# Tuning a nanobody against ribosomal protein uS8

The target is bacterial small ribosomal subunit protein uS8.

Target sequence: MLTDPIADFLTRIRNAQNAGKASTFAPNSRIKIAIAEVLKNNKYISDYKVQDKKIEISFNKENIKLNLKRVSKPGQRIYVNNKNIPKVLSGMGIALLSTSEGIMTGKEAKKKNLGGELLCTVY

Starting nanobody, numbered sequentially along the chain: QWQLVESGGGLVQAGGSLRLSCTASGRPRSEFIMGWYRQTAGNEREWVAFIGRRRGGRYADSVKGRFTISRDNAKNTVYLQMNSLKPEDTAVYYCARRGESGNSYEGMLYWGQGTPVTVSS

The predicted pose of the binder on its target:
């Protein structure tokens, strides 16, 4: 039983990249697709593809090794307003937020004057 | 535990070029992200560029197409080639390395001492 499917997803991505794998899979969901889109647009993964009930994450050698940290958890949710969004590694990394307008980076959320649930940091 | 030593800064006219170097002491660790930040007085350090394990790099929008980051793992050195310099590039440039441990979700960076760059108009 998965008590935190987002944490499971992030762990699969990190472990596959650390092992030097070309790809990894996870059970599909709308939130995982949104996370994957943000990671792709920020060059942390090369691509993603949804097929049937799975999402496939692809890597290439231009992607950097990631440090993914789950922040908000089902047992302890963490919310931030637009003024309290953390600046990960002084701008080199990203914060991922779940906002009323969807999943986005902390930078995007600040531009939109949005707060939300701080899902994870990538650095 | 880590020392990063920057060099190559100086005074240059607008349109000119400089090449910054950052040498890390200790054991080479080609898997770690290294990069460049810059800082003007009274402001937070601004990310400029980083380079990953091989040739992959990311650049801040303000320097894309003008700056190039590279690394020489045998010399444990990262370079920042700065072309078409503008007065707004004037700053103290810092080399940075991502730490392996972090006590917060924001992560940790190890910094060098910085090398000043002045671009005159």

Every structure and outcome here is computed rather than measured, with each mutation's effect inferred from a predicted interface.

## 1. Arginine 98 to valine

Q: Is changing arginine 98 to valine likely to make the nanobody stickier toward uS8?

A: Yes, it is predicted to be stickier, and it becomes the parent sequence. In the binder's CDR3 loop, Arg98 hydrogen-bonds to the backbone of target Lys65 and Tyr123. Valine gives up those bonds but still rests against target Leu89 and Tyr123 as the pose shifts. A compact hydrophobic side chain may suit these neighbors better.

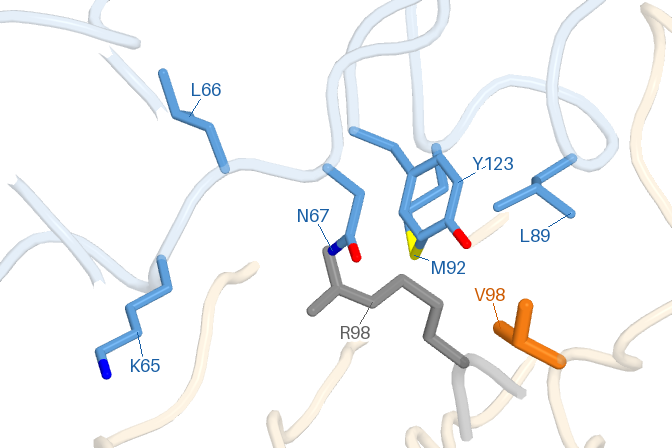
Arginine 98 (gray) to valine (orange), with target residues including Lys65, Leu89 and Tyr123 in blue. The close-ups each come from a single predicted structure, whose polar contacts are dashed; the text goes by what most predictions agree on, which may be fewer bonds.

## 2. Arginine 55 to leucine

Q: How does the arginine 55 to leucine variant compare with the parent sequence?

A: It matches closely in predicted affinity, so the parent stays. Arg55, in CDR2, has no consistent partner at this stage, and leucine only grazes target Glu62 and Asn63.

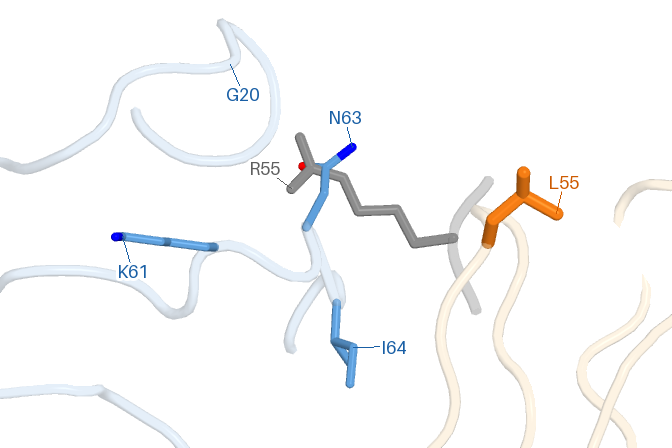
Arginine 55 to leucine, with target Lys61, Asn63 and Ile64.

## 3. Isoleucine 33 to glutamine, arginine 58 to tryptophan

Q: True or false: this variant binds less tightly than the parent sequence.

A: False; it is predicted to bind more tightly, and both mutations carry forward. In CDR1, Ile33 skims target Asn67 and Tyr123, whereas glutamine settles against Lys65. In CDR2, position 58 trades target Tyr44 for Lys43 and Met92, whose long side chains may suit tryptophan's broad ring. Either mutation could be responsible.

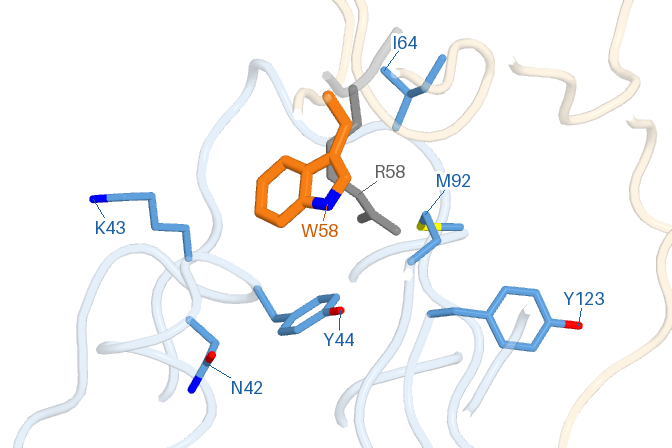
Arginine 58 to tryptophan, with target Lys43, Tyr44 and Met92.

## 4. Glycine 52 to alanine, glutamate 106 to arginine

Q: For binding, is this pair an upgrade or a downgrade?

A: A large predicted downgrade, so both are dropped. In CDR3, Glu106 lies against target Pro86 and shares a backbone hydrogen bond with Leu89. The variant docks differently, with Arg106 over by target Lys43, Tyr44 and Ile64. In CDR2, alanine loses glycine's faint contacts. The charge reversal is a plausible cause, but it is not tested alone.

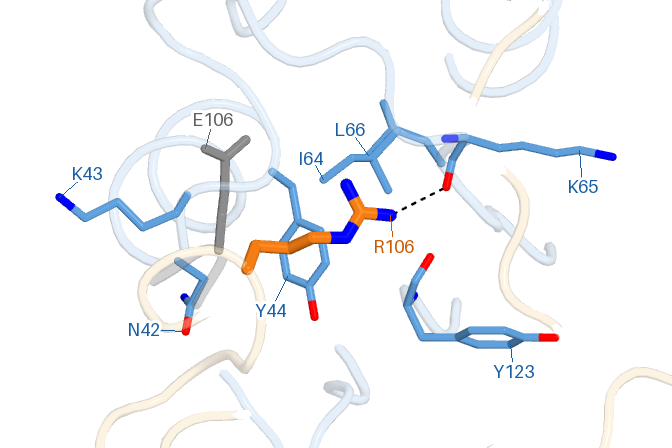
Glutamate 106 to arginine, overlaid in the variant's pose, with target Lys43, Tyr44 and Ile64.

## 5. Arginine 54 to glycine

Q: What does arginine 54 to glycine do to affinity?

A: It reduces predicted affinity, and the parent stays. Arg54 in CDR2 leans on target Glu62, while glycine only brushes Glu62 and Ile64. Removing a long, positive side chain beside an acidic residue probably costs both packing and attraction.

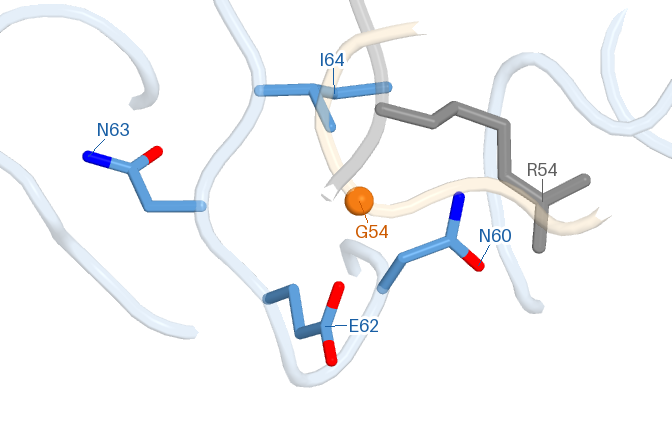
Arginine 54 to glycine, with target Glu62, Asn63 and Ile64.

## 6. Phenylalanine 50 to leucine, tyrosine 105 to histidine

Q: Are these mutations likely to make the binder stickier?

A: No, it is predicted to be far less sticky, and neither is kept. Tyr105 in CDR3 spans target Lys69, Val71, Pro86, Leu118 and Thr121. The smaller, more polar histidine retains only Val71 and a backbone hydrogen bond to Thr121. In CDR2, Leu50 keeps target Met92 and adds Ile64. Lost tyrosine packing may matter most, though the second mutation and a shifted pose leave that uncertain.

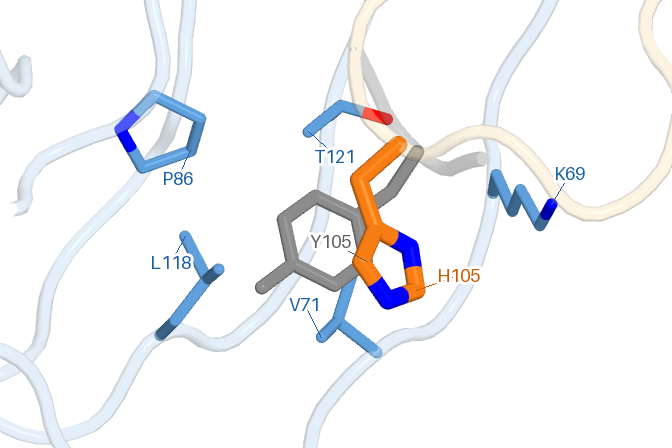
Tyrosine 105 to histidine, with target Val71, Pro86 and Leu118.

## 7. Arginine 55 to glycine

Q: How does arginine 55 to glycine measure up to the parent sequence?

A: It falls short in predicted affinity and is set aside. In the current parent, Arg55 touches target Ile64 and makes a backbone hydrogen bond with Glu62. Glycine holds neither, perhaps because it loosens the loop.

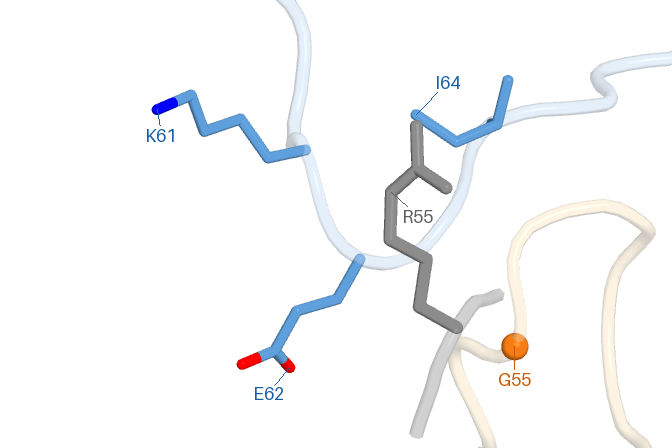
Arginine 55 to glycine, with target Lys61, Glu62 and Ile64.

## 8. Arginine 53 to leucine, tryptophan 58 to glutamine

Q: True or false: this CDR2 variant binds less tightly than the parent sequence.

A: False; modelled binding is tighter, and it becomes the parent. Leu53 preserves arginine's backbone hydrogen bonds with target Ile64 and Lys65, while its packing moves from Tyr44 to Lys65, Met92 and Tyr123. Gln58 gives up tryptophan's hold on target Lys43 and scarcely reaches Met92. Leucine's hydrophobic fit may outweigh that loss, but neither mutation is isolated.

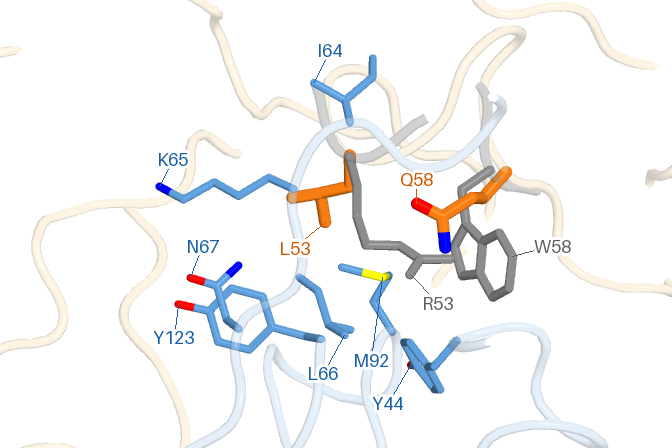
Arginine 53 to leucine and tryptophan 58 to glutamine, with target Lys65, Met92 and Tyr123.

## 9. Arginine 55 to aspartate, serine 104 to glutamate

Q: Is this acidic pair an upgrade or a downgrade for binding?

A: A steep predicted downgrade, so the parent stands. Asp55 loses the backbone bond to target Glu62, possibly through charge repulsion. In CDR3, Glu104 loses serine's backbone bond to target Lys69. Binder Leu53 also loses both of its backbone bonds.

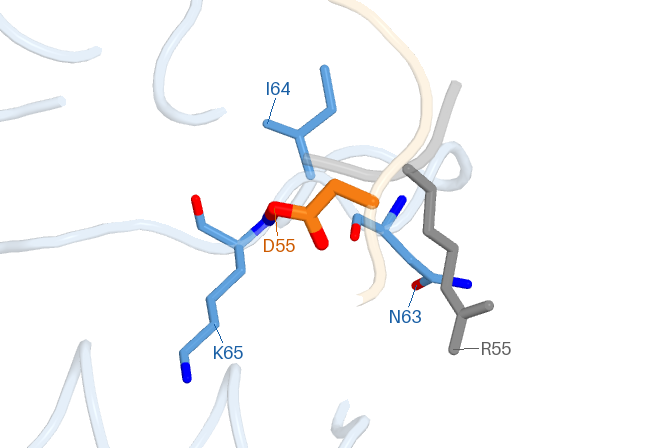
Arginine 55 to aspartate, overlaid in the variant's pose, with target Asn63, Ile64 and Lys65.

## 10. Valine 98 to phenylalanine

Q: What does valine 98 to phenylalanine do to affinity?

A: It sharply reduces predicted affinity, so valine stays. Val98 sits lightly against target Leu89 and Tyr123, where a rigid ring may not fit. The variant cannot be placed reliably, so its contacts cannot confirm this.

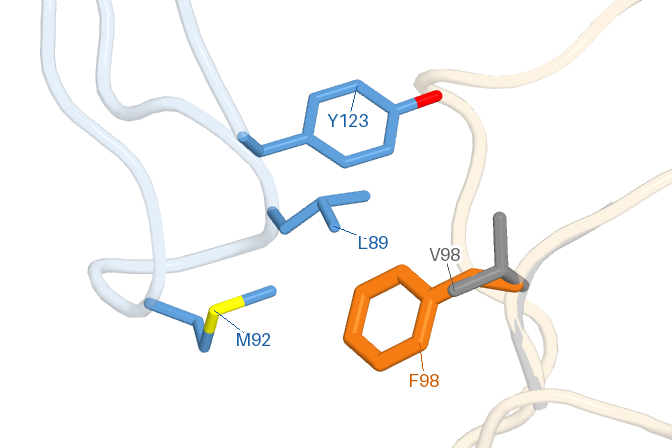
Valine 98 to phenylalanine, overlaid in the parent's pose, with target Leu89, Met92 and Tyr123.

## 11. Arginine 54 to leucine

Q: Is arginine 54 to leucine likely to make the binder stickier?

A: No, it is expected to be much less sticky and is discarded. Arg54 now hydrogen-bonds to the backbone of target Asn42 and Lys43. Leucine's side chain cannot donate such bonds and merely skims target Glu62, Asn63 and Ile64. Next door, binder Leu53 loses several contacts too.

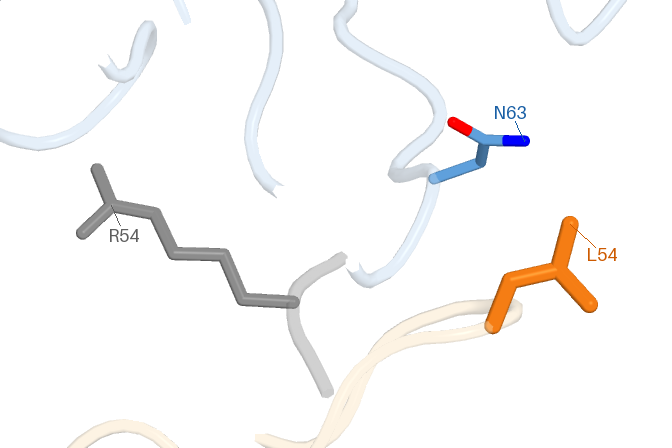
Arginine 54 to leucine, overlaid in the variant's pose, with target Asn63.

## 12. Phenylalanine 50 to isoleucine, glycine 52 to arginine

Q: How does this variant compare with the parent sequence?

A: It falls far short in predicted affinity, and neither mutation carries forward. Ile50 still meets target Met92, and Arg52 only grazes Ile64 and Met92. The pose shifts, however, and binder Leu53 loses its backbone bonds. Bulk at position 52 may distort the loop.

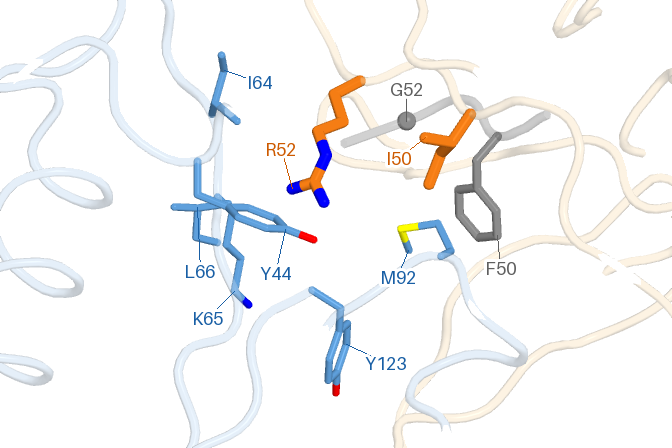
Glycine 52 to arginine and phenylalanine 50 to isoleucine, with target Ile64, Lys65 and Met92.

## 13. Glycine 52 to methionine, asparagine 103 to glycine

Q: True or false: this variant binds less tightly than the parent sequence.

A: True, predicted binding is weaker, and the parent remains. Where Gly52 hardly meets target Ile64, methionine reaches Met92 and Tyr123. Yet binder Leu53 again loses its backbone bonds, which may be worth more than the added packing. Position 103 in CDR3 just brushes target Lys69 either way.

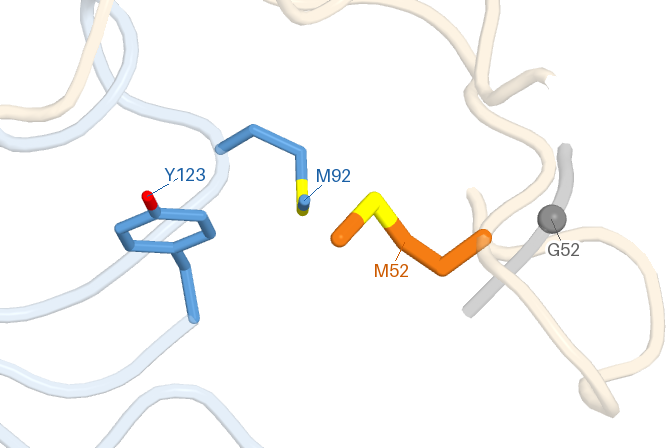
Glycine 52 to methionine, with target Met92 and Tyr123.

## 14. Arginine 54 to aspartate

Q: For binding, is arginine 54 to aspartate an upgrade or a downgrade?

A: A major predicted downgrade, so arginine stays. No dependable pose emerges, but a short, negative side chain presumably cannot replace arginine's hydrogen bonds to the backbone of target Asn42 and Lys43.

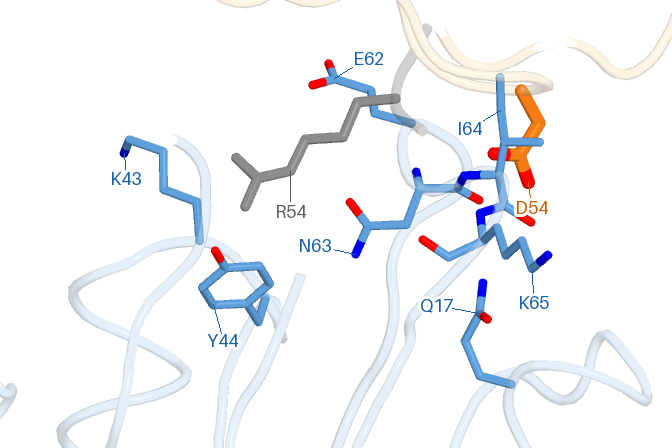
Arginine 54 to aspartate, overlaid in the parent's pose, with target Lys43, Tyr44 and Glu62.

## 15. Arginine 55 to asparagine, leucine 109 to valine

Q: What do these mutations do to affinity?

A: They greatly reduce predicted affinity and are dropped. In the parent, Arg55 lies along target Glu62 and Ile64, and Leu109 in CDR3 meets target Leu89. Shorter side chains might weaken both patches, but the variant's placement is too uncertain to tell.

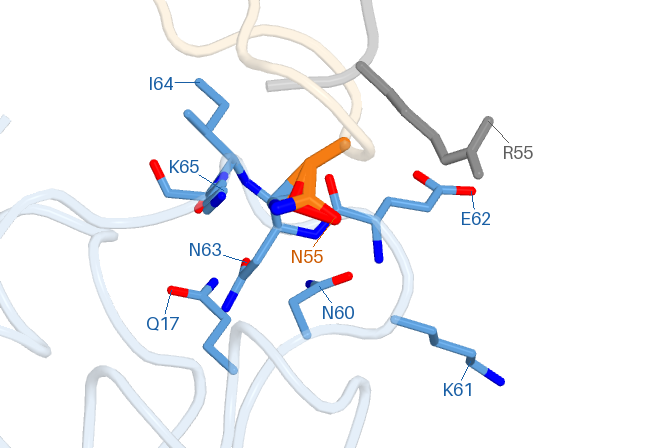
Arginine 55 to asparagine, with target Glu62, Asn63 and Ile64.

## 16. Glycine 102 to valine, tyrosine 105 to isoleucine

Q: Are these CDR3 mutations likely to make the binder stickier?

A: No, it is predicted to be far less sticky, and the parent stays. Val102 loses glycine's backbone hydrogen bond to target Lys69. Ile105 holds only target Val71 and Pro86, suggesting that hydrophobicity alone cannot replace tyrosine's reach. Binder Leu53 loses its backbone bonds as well.

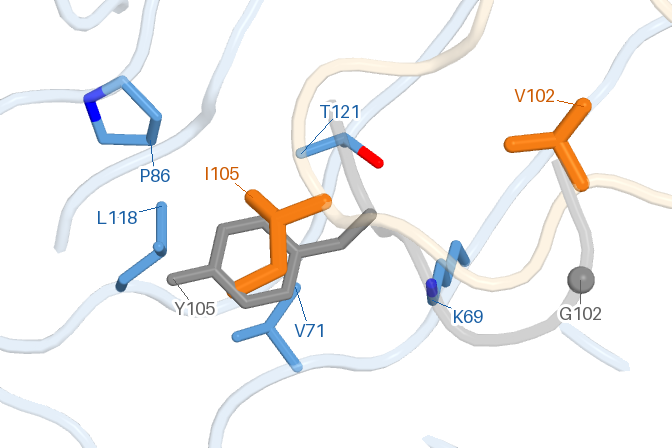
Tyrosine 105 to isoleucine and glycine 102 to valine, with target Lys69, Val71 and Pro86.

## What uS8 wants from a binder

Variant 8 is the overall best, with a confidently modelled interface and far better predicted binding than the start. It carries Gln33, Leu53, Gln58 and Val98.

Final sequence: QWQLVESGGGLVQAGGSLRLSCTASGRPRSEFQMGWYRQTAGNEREWVAFIGLRRGGQYADSVKGRFTISRDNAKNTVYLQMNSLKPEDTAVYYCARVGESGNSYEGMLYWGQGTPVTVSS

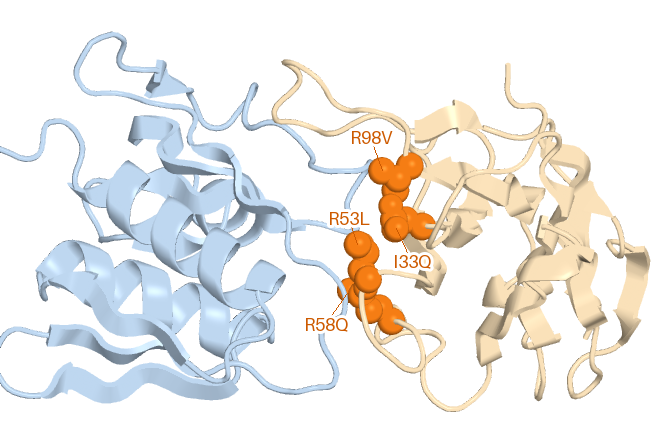
The final complex, with the target pale blue, the binder pale orange and side chains that differ from the start as orange spheres.

In CDR2, the predictions favor backbone pairing with target Glu62, Ile64 and Lys65. That arrangement appears best served by tiny Gly52, hydrophobic Leu53 against target Met92 and Tyr123, hydrogen-bonding Arg54 and long Arg55.

In CDR3, they favor compact Val98 and a broad aromatic Tyr105 across target Val71, Pro86 and Leu118. Binder Gly102 and Ser104 add backbone bonds to target Lys69, while binder Glu106 and Leu109 hold target Leu89. Nearby, binder Trp47 and Phe50 cover target Met92, and binder Glu44 forms a salt bridge with target Lys87.

The predictions argue against phenylalanine at binder position 98, glycine at 55 and replacing Arg54. Less certainly, because these mutations come in pairs, they also discourage enlarging Gly52, shrinking Tyr105, adding acids at 55 and 104, and reversing the charge at 106.